The target is a eukaryotic E2 ubiquitin-conjugating enzyme.

Target sequence: NSTNTAETLLQEDPPAGVSGAPSENNIMVWNAVIFGPEGTPFEDGTFKLTIEFTEEYPNKPPTVRFVSKMFHPNVYADGSICLDILQNRWSPTYDVSSILTSIQSLLDEPNPNSPANSQAAQLYQENKREYEKRVSAIVEQSWRDC

Starting minibinder sequence: EEEEEEEEERERLYKEMRILARELRKKGLFPAPMSEEVGGRKVYKLIIKDKNGRVVLREKVYELKDIVEVWRRVLEEQ

Backbone model:
């Protein structure tokens, strides 16, 4: 199932709080949004991502990157994501819905073995109050990024 | 002067969007304001899904104020 049917999968059986659709300029590039999970520091955030497919999809993962400014232990400054299913644990059976859901879950459950942002990782472990203040700022910023 | 007024209006609109999105989510509706540039013009693709993931609204608008108006209309129809 290629880029032309991923929107249908999101419509038929997508998790709450994620959405995606092909770009009008290039159907191989999708714009996506993940809402911050309720009950987490990311709550109310509306985080924009791009998903770039290649001809090798689904045999190789698409490139997924946050466009919204992020502050999270597993997200690099350029928006790329340190997440095993997008790298060594990719499976051709994963679809856009499962990718976005995994990223949404990562927001609430950072992986200590894949630090991409050392300051965020340190604050997450050692100073949760300051971590949450930094996250609150990017939640607010996410609305300006839309 | 004019640029400062436009920035203040954008900030007001962003705050209102966040409030409206929260109110919509309380009613089981999940608004997603996706944007892109097409031909040098910013386009907002508005998608609202219900709690089962079904799309209940799909609309294109071109200004932030239009997003607010669409979301307010949907909320009032609830």
């Amino acid at each position: 199932n290629s880029t032309n049917t991923a929107e249908t999968l999101l419509q038929e059986d997508p998790p709450a709080g994620v959405s995606g659709a092909p770009s009008e300029n290039n159907i191989m590039v999708w714009n996506a949004v993940i809402f911050g999970p309720e009950g987490t520091p990311f709550e109310d955030g509306t985080f924009k991502l791009t998903i770039e497919f290649t001809e090798e999809y689904p045999n190789k993962p698409p490139t997924v990157r946050f466009v919204s400014k992020m502050f999270h232990p597993n997200v690099y400054a350029d928006g790329s994501i340190c997440l095993d299913i997008l790298q060594n644990r990719w499976s051709p059976t994963y679809d856009v819905s499962s990718i976005l859901t995994s990223i949404q879950s990562l927001l609430d459950e950072p992986n200590p073995n894949s630090p991409a942002n050392s300051q965020a990782a340190q604050l997450y472990q050692e100073n949760k109050r300051e971590y949450e203040k930094r996250v609150s700022a990017i939640v607010e910023q996410s609305w300006r990024d839309c | 002067e004019e640029e400062e007024e436009e920035e203040e209006e954008r900030e007001r609109l962003y705050k209102e969007m966040r409030i409206l999105a929260r109110e919509l989510r309380k009613k089981g509706l999940f608004p997603a304001p996706m944007s892109e540039e097409v031909g040098g013009r910013k386009v907002y693709k508005l998608i609202i899904k219900d709690k089962n993931g079904r799309v209940v609204l799909r609309e294109k608008v071109y200004e932030l104020k239009d997003i607010v108006e669409v979301w307010r209309r949907v909320l009032e129809e609830q």

All structures and binding effects here are computed, and only experiments could confirm them.

## Variant 1: E11Q and Y14W

In the binder's first helix, Glu11 forms a salt bridge with the target's Arg144, and Tyr14 lies against the target's Trp143 and Arg144. What follows from E11Q and Y14W?

The variant ranks far lower than its parent, the starting design, and has no reliable binding pose. The larger indole may crowd the target's helix, though the lost charge could also contribute.

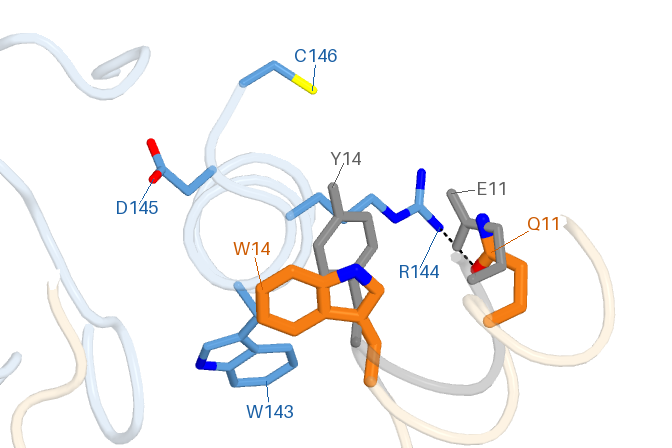
Y14W and E11Q beside target Trp143 and Arg144, with old side chains gray, new ones orange and target residues blue. Throughout, dashed lines are the polar contacts of just the one model drawn; some don't hold up in repeat predictions, and the text doesn't count them.

## Variant 2: E11K and R22Q

Binder Glu11 pairs with target Arg144, while Arg22, farther along the helix, pairs with target Asp44. How does the design fare with E11K and R22Q?

The combination is predicted to be severely damaging, leaving the binder's placement uncertain. Lysine would face a like charge and glutamine cannot form a salt bridge, so either could be responsible.

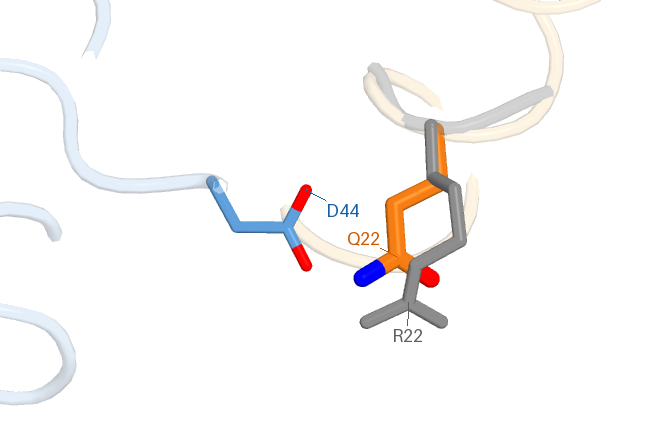
R22Q near target Asp44, with the variant overlaid on the parent's pose.

## Variant 3: R25K and F30W

Binder Arg25, in the first helix, forms a salt bridge with target Asp44, and Phe30, in the first strand, rests against target Ala16. What do R25K and F30W do?

This variant ranks higher and becomes the parent. Trp30 reaches the target's Gly17 and Phe35 as well as Ala16. Lys25 only grazes Asp44, and binder Arg18 loses its own bridge to that residue. Broader coverage by the indole plausibly outweighs these losses, although the mutations were not tested separately.

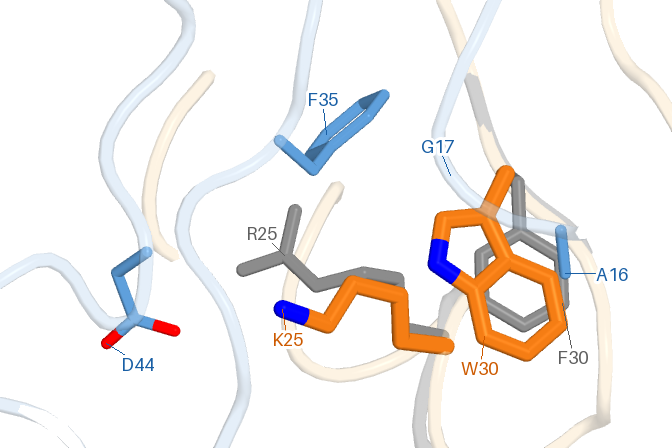
F30W and R25K with target Ala16, Gly17, Phe35 and Asp44.

## Variant 4: S35Y and G53L

Ser35, in the binder's first strand, hydrogen-bonds to target Lys48, while Gly53, in a loop, skims target Pro14 and Pro15. What is the effect of S35Y and G53L?

The design ranks much lower. Tyr35 leans on the target's Lys48 and bonds to its Asp145 backbone, and Leu53 meets its Pro15 and Ala16. However, binder Ala32, Met34 and Glu37 lose contacts with target Val33, Asn31 and Asn25, respectively. The added bulk may unseat the strand.

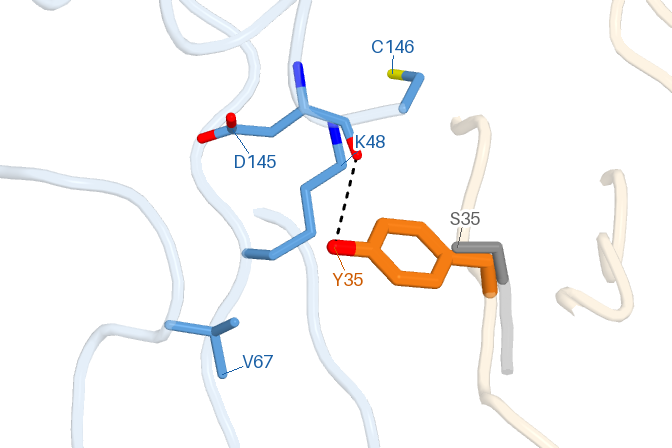
S35Y among target Lys48, Val67, Asp145 and Cys146.

## Variant 5: R22K and N52M

Binder Arg22 pairs with target Asp44, and the loop residue Asn52 brushes target Asp13 and Pro14. Do R22K and N52M change the picture?

They are predicted to be tolerated, with no clear gain, so the parent stays. Lys22 keeps the salt bridge, suggesting that either positive side chain can serve. Met52 remains at the fringe, just reaching the target's Pro14.

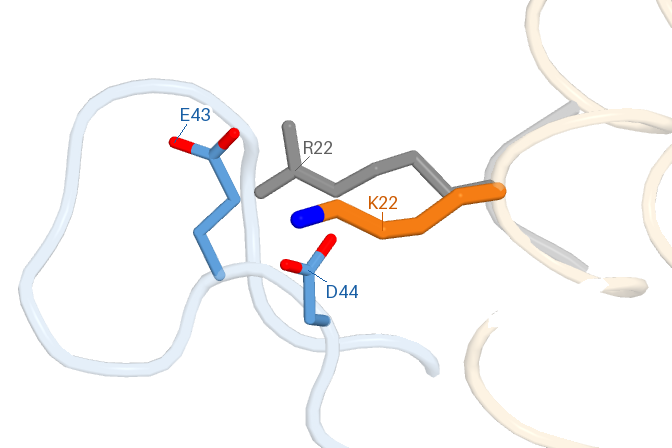
R22K beside target Glu43 and Asp44.

## Variant 6: S35E and Y44E

Binder Ser35 bonds to target Lys48, and Tyr44, in the second strand, makes slight contact with target Cys146. What happens with S35E and Y44E?

The variant ranks far lower, and no dependable complex emerges. Glutamate might have paired with the target's Lys48, but target Asp145 is also nearby and could repel it. Removing the tyrosine may also weaken the binder's own sheet.

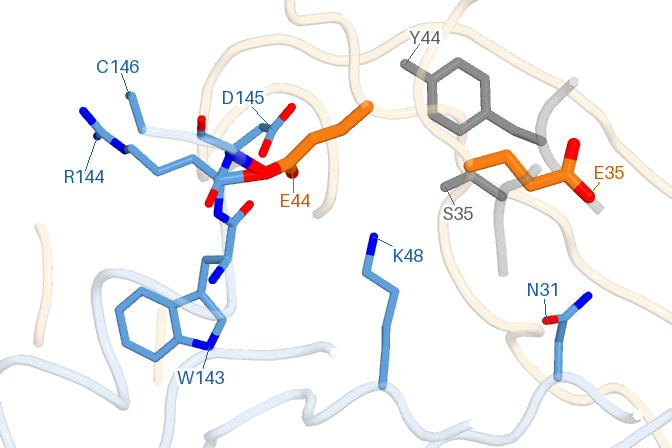
S35E and Y44E near target Lys48, Asp145 and Cys146.

## Variant 7: R22Y and V38N

Binder Arg22 bridges to target Asp44, while Val38, in the first strand, lightly meets target Glu24 and Asn25. Where do R22Y and V38N leave the design?

It ranks far below the parent, without a well-defined pose. Tyrosine cannot replace the ion pair, and asparagine generally suits strands less well than valine, so both are plausible causes.

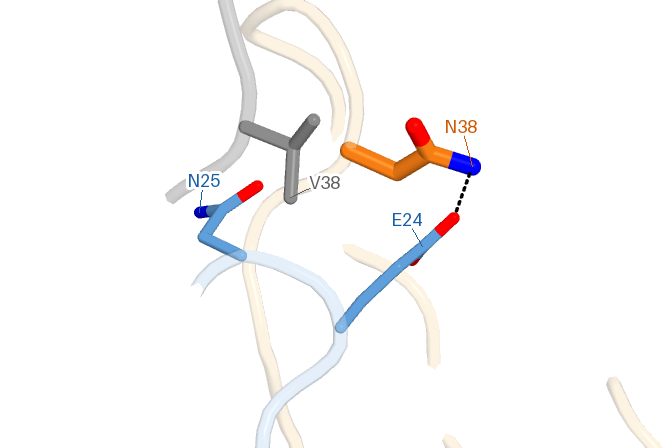
V38N next to target Glu24 and Asn25.

## Variant 8: V38E and I47V

Binder Val38 lies at the edge of target Glu24 and Asn25, and Ile47, in the second strand, grazes target Ser19 and Ala21. How do V38E and I47V compare?

Together they are predicted to be strongly damaging. Glu38 presses a negative charge against the target's Glu24, and Val47 has no lasting contact. Binder Lys45 gains a salt bridge to Glu24, but contacts with target Gly20, Pro22 and Ser23 are lost. Repulsion may be shifting the sheet.

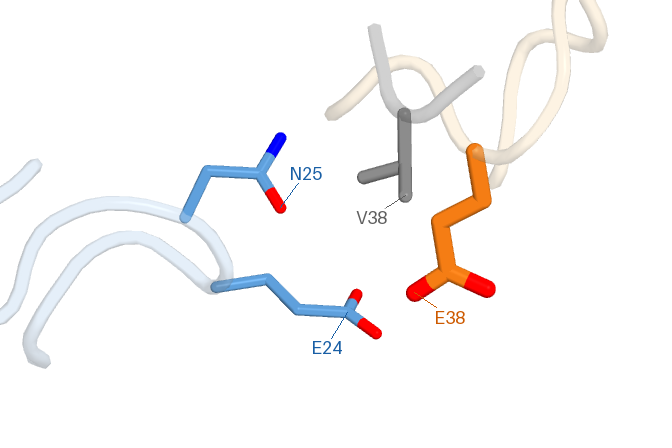
V38E next to target Glu24 and Asn25.

## Variant 9: R22Y and P31D

Binder Arg22 pairs with target Asp44, and Pro31, in the first strand, just reaches target Phe35. What comes of R22Y with P31D?

The ranking falls steeply, and the binder cannot be placed with confidence. As in variant 7, position 22 loses its charge. Aspartate also brings a charge toward a nonpolar ring and removes proline's backbone constraint, so the cause remains ambiguous.

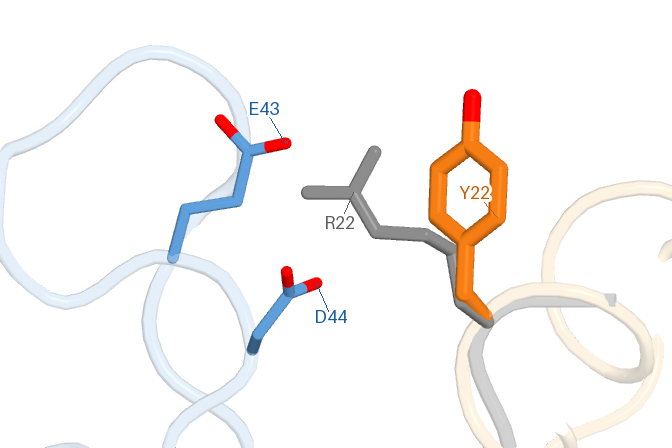
R22Y near target Glu43 and Asp44, overlaid on the parent's pose.

## Variant 10: Y14F and P31L

Binder Tyr14 contacts target Trp143 and Arg144, while Pro31 brushes target Phe35. What is expected of Y14F and P31L?

This pair ranks far lower and yields no trustworthy pose. The parent's contacts offer little explanation. The tyrosine hydroxyl may matter, or proline may hold the strand in a useful shape.

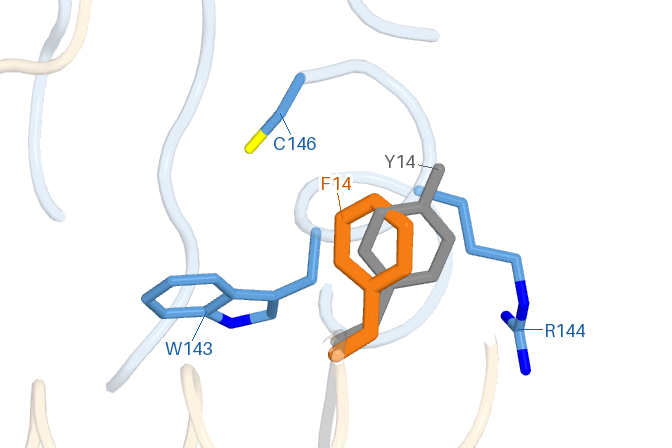
Y14F near target Trp143, Arg144 and Cys146, overlaid on the parent's pose.

## Variant 11: S35D and E36M

Binder Ser35 bonds to target Lys48. Its neighbor Glu36 hydrogen-bonds to the target's Ser23, Asn31 and Glu24 backbone, despite sitting near Glu24's negative charge. What do S35D and E36M bring?

They are predicted to be highly damaging. Asp35 makes only glancing contacts, and Met36 rests against the target's Glu24 without those hydrogen bonds. Binder Glu37 also loses its backbone bond to target Asn25. The polar network seems to be worth more than relief from repulsion.

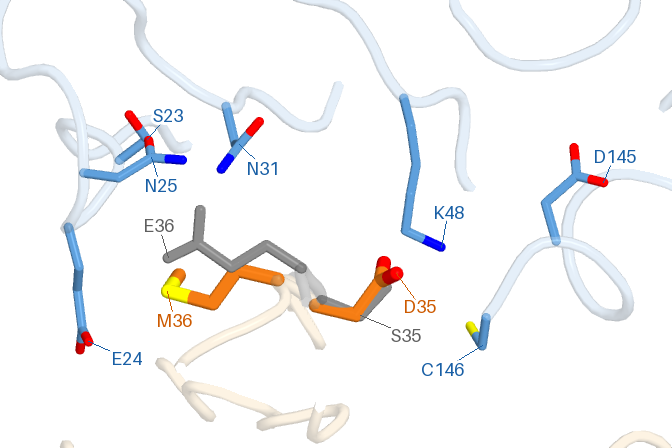
E36M and S35D with target Ser23, Glu24, Asn31 and Lys48.

## Variant 12: M17F and K49R

Met17, in the binder's first helix, touches target Trp143, and Lys49, in the second strand, bonds to the backbone of target Val18. How does the design respond to M17F and K49R?

It ranks about level with the parent, which is retained. Phe17 still meets Trp143, but binder Ala21 and Trp71 no longer do. Arg49 instead contacts target Pro14 and hydrogen-bonds to target Ser19. Gains and losses appear to cancel.

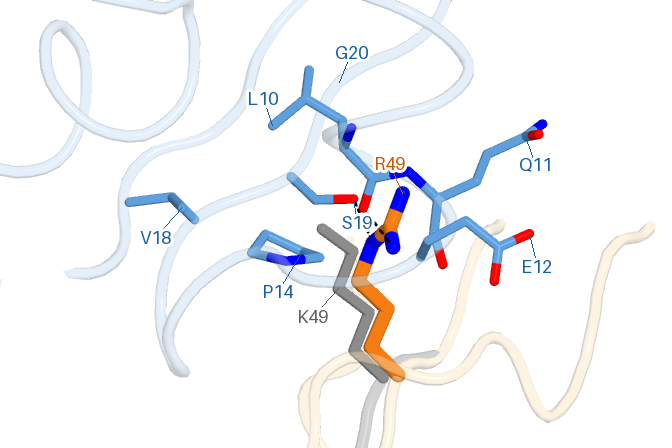
K49R near target Pro14, Val18 and Ser19.

## Variant 13: Y14A and P31V

Binder Tyr14 sits against target Trp143 and Arg144, with Pro31 at the margin of target Phe35. What about Y14A and P31V?

The variant ranks lower, though it keeps a pose. Ala14 still touches both target residues, and Val31 still skims Phe35. Binder Arg10 gains bonds to the target's backbone, while contacts with target Asn31 and Pro22 disappear. Alanine's smaller surface may cost something, but an aromatic ring is evidently not required for docking.

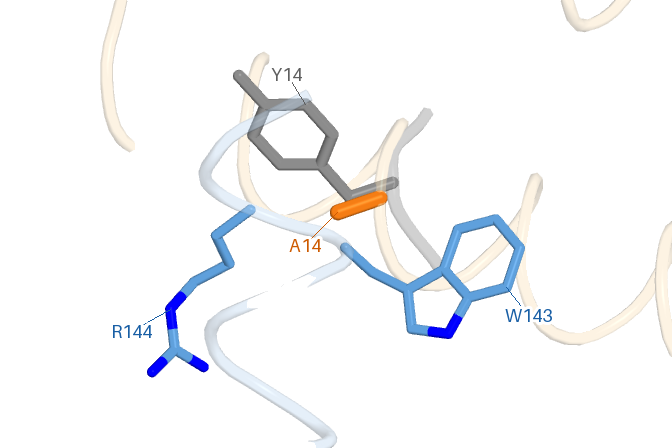
Y14A beside target Trp143 and Arg144.

## Variant 14: E11K and E36T

Binder Glu11 pairs with target Arg144, and Glu36 bonds to the target's Ser23, Glu24 and Asn31. What results from E11K and E36T?

The predicted effect is very damaging, with no convincing bound arrangement. Lysine could repel Arg144, and threonine is probably too short to reproduce glutamate's bonds, so separate parts of the interface may suffer at once.

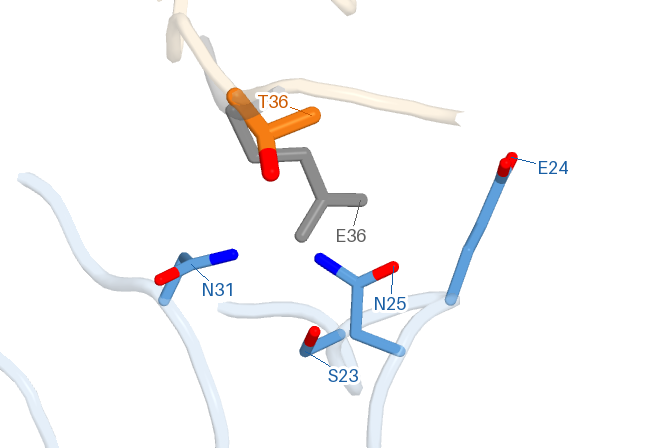
E36T near target Ser23, Glu24 and Asn31, overlaid on the parent's pose.

## Variant 15: P31D and K42D

Binder Pro31 grazes target Phe35, and Lys42, in the second strand, donates a hydrogen bond to the backbone of target Cys146. How do P31D and K42D fare?

They rank far lower, and the pose is unresolved. Aspartate cannot donate lysine's bond and may be repelled by the target's nearby C-terminus. Yet every replacement of Pro31 so far has accompanied a decline, so Lys42 cannot be singled out.

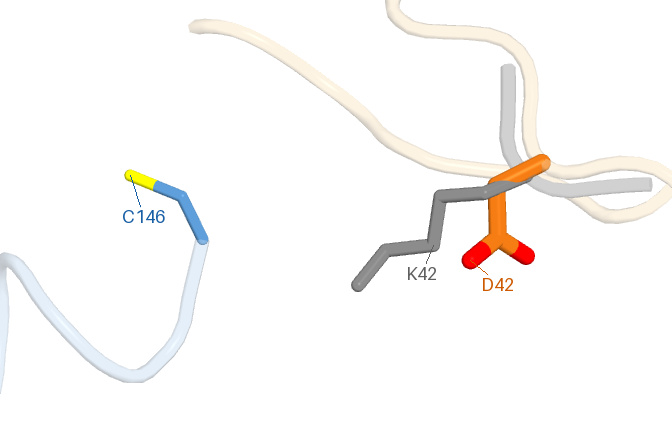
K42D near target Cys146, overlaid on the parent's pose.

## Variant 16: M34F and G53T

Met34, in the binder's first strand, covers target Gly20, Asn31, Ala32 and Val33, while Gly53 skims target Pro14 and Pro15. What changes with M34F and G53T?

The combination is predicted to be damaging. Phe34 adds target Ser19 to its contacts, and Thr53 rests on Pro14. Across the interface, however, binder Tyr14, Met17 and Trp71 all lose touch with target Trp143. The rigid ring, or the side chain added to the loop, may tilt the binder.

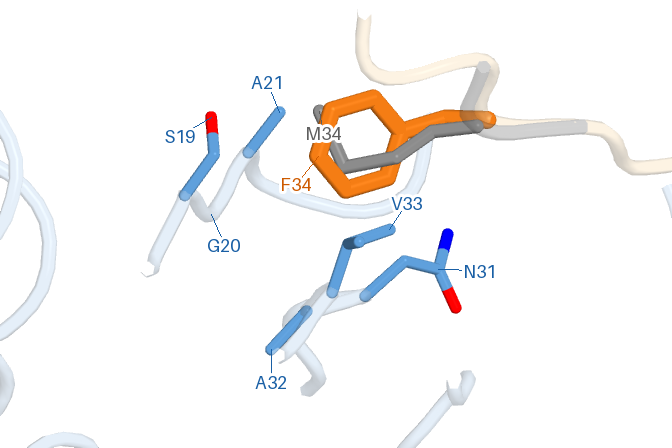
M34F with target Ser19, Gly20, Asn31, Ala32 and Val33.

## Variant 17: E11K and W30F

Binder Glu11 bridges to target Arg144, and Trp30 spans target Ala16, Gly17 and Phe35. What do E11K and W30F produce?

The variant ranks far lower and lacks a credible pose. The starting design docked with Phe30, so suspicion falls mainly on Lys11, which has accompanied the same result with every partner mutation. Repulsion from Arg144 is a likely reason.

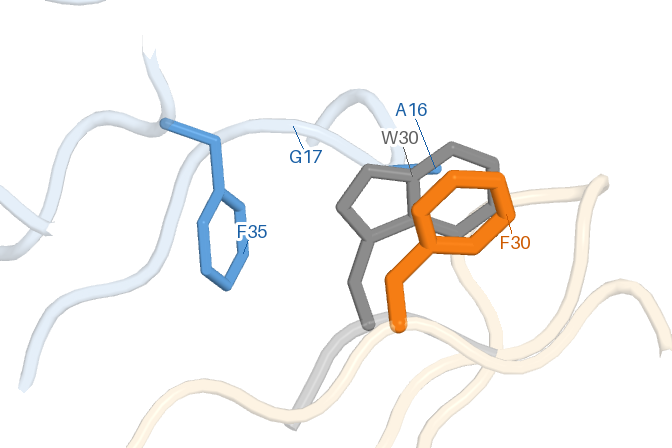
W30F beside target Ala16, Gly17 and Phe35.

## Variant 18: E11Q and K45Y

Binder Glu11 pairs with target Arg144, and Lys45, in the second strand, bonds to the backbone of target Pro22. What is the outcome of E11Q with K45Y?

The pair is predicted to be tolerated, and the parent is unchanged. Gln11 hardly contacts Arg144, while Tyr45 lies against target Glu24 and hydrogen-bonds to it. Binder Tyr14 gains a bond to Arg144's backbone. The salt bridge thus seems dispensable here, which points toward Y14W as the trouble in variant 1, although Tyr45 may be compensating.

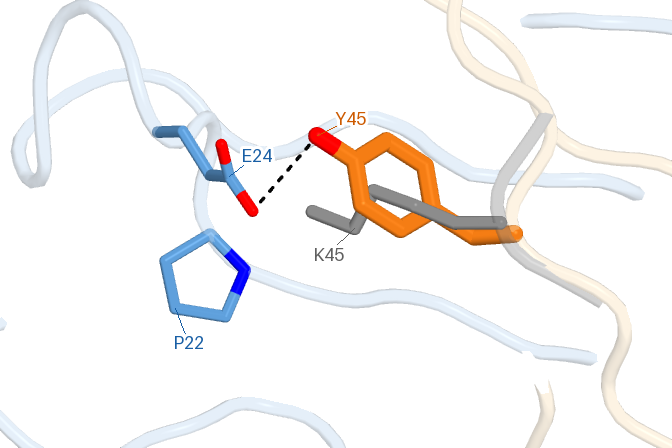
K45Y near target Pro22 and Glu24.

## Variant 19: M34L and E76A

Binder Met34 lies over target Gly20, Asn31, Ala32 and Val33, whereas Glu76, in the second helix, has no lasting target contact. How do M34L and E76A perform?

They are predicted to be advantageous, and both are carried forward. Leu34 trades target Asn31 for Ala21, making its contacts more uniformly nonpolar, although binder Trp30 loses target Gly17 and Glu37 loses target Asn25. Ala76 stays clear of the target. A closer fit by leucine is the likelier explanation, but alanine could help through helix stability or overall charge.

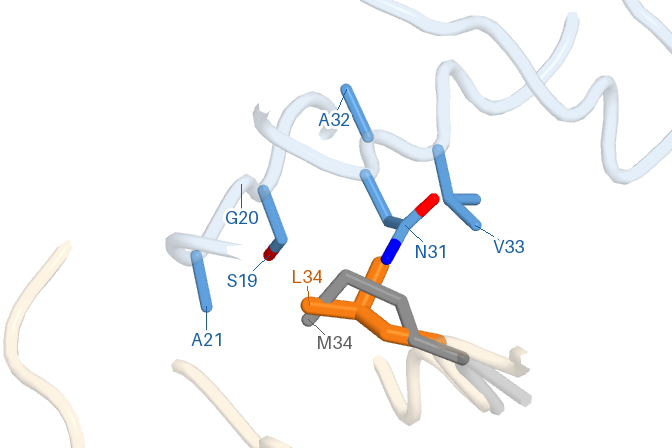
M34L with target Gly20, Ala21, Asn31, Ala32 and Val33.

## What the target asks of a binder

Variant 19 is the best design overall. Carrying R25K, F30W, M34L and E76A, it ranks far higher than the start and has a confidently predicted interface.

Final sequence: EEEEEEEEERERLYKEMRILARELKKKGLWPAPLSEEVGGRKVYKLIIKDKNGRVVLREKVYELKDIVEVWRRVLAEQ

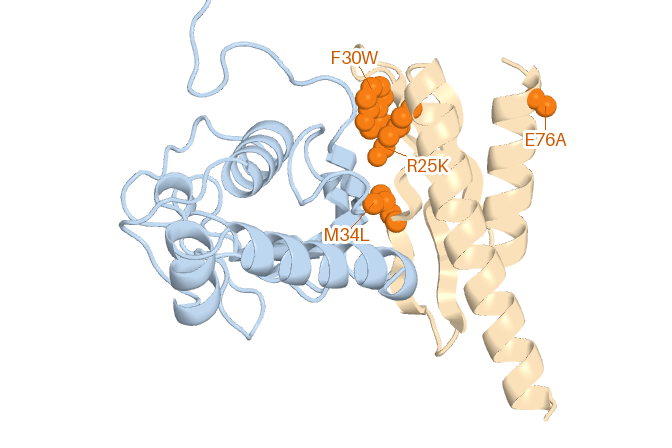
The final complex, with the target pale blue, the binder pale orange and side chains that differ from the start as orange spheres.

Because mutations came in pairs, individual preferences remain inferences. Along the binder's first helix, the predictions favor Tyr14, Met17 and Ala21 around the target's Trp143, supported by Trp71 from the second helix. Binder Arg18 pairs with target Glu140, and position 22 favors arginine or lysine opposite target Asp44. Position 11, facing target Arg144, suits glutamate and can accept glutamine.

Along the binder's first strand, the predictions favor tryptophan at 30 against target Ala16 and Phe35, proline at 31, and a medium aliphatic side chain such as leucine at 34 over target Gly20, Ala21, Ala32 and Val33. Binder Ser35 and Glu36 supply hydrogen bonds to the target's Lys48, Ser23 and Asn31, while Lys42, Lys45 and Lys49 bond to its backbone, with some latitude at 45 and 49.

The predictions disfavor a positive charge at binder position 11, a neutral residue at 22, and acidic residues at 35, 38 or 42. They also argue against replacing the binder's Tyr14, Pro31 or Glu36, and against bulky additions at 34, 35 or 53 that gain local contacts while loosening the rest of the interface.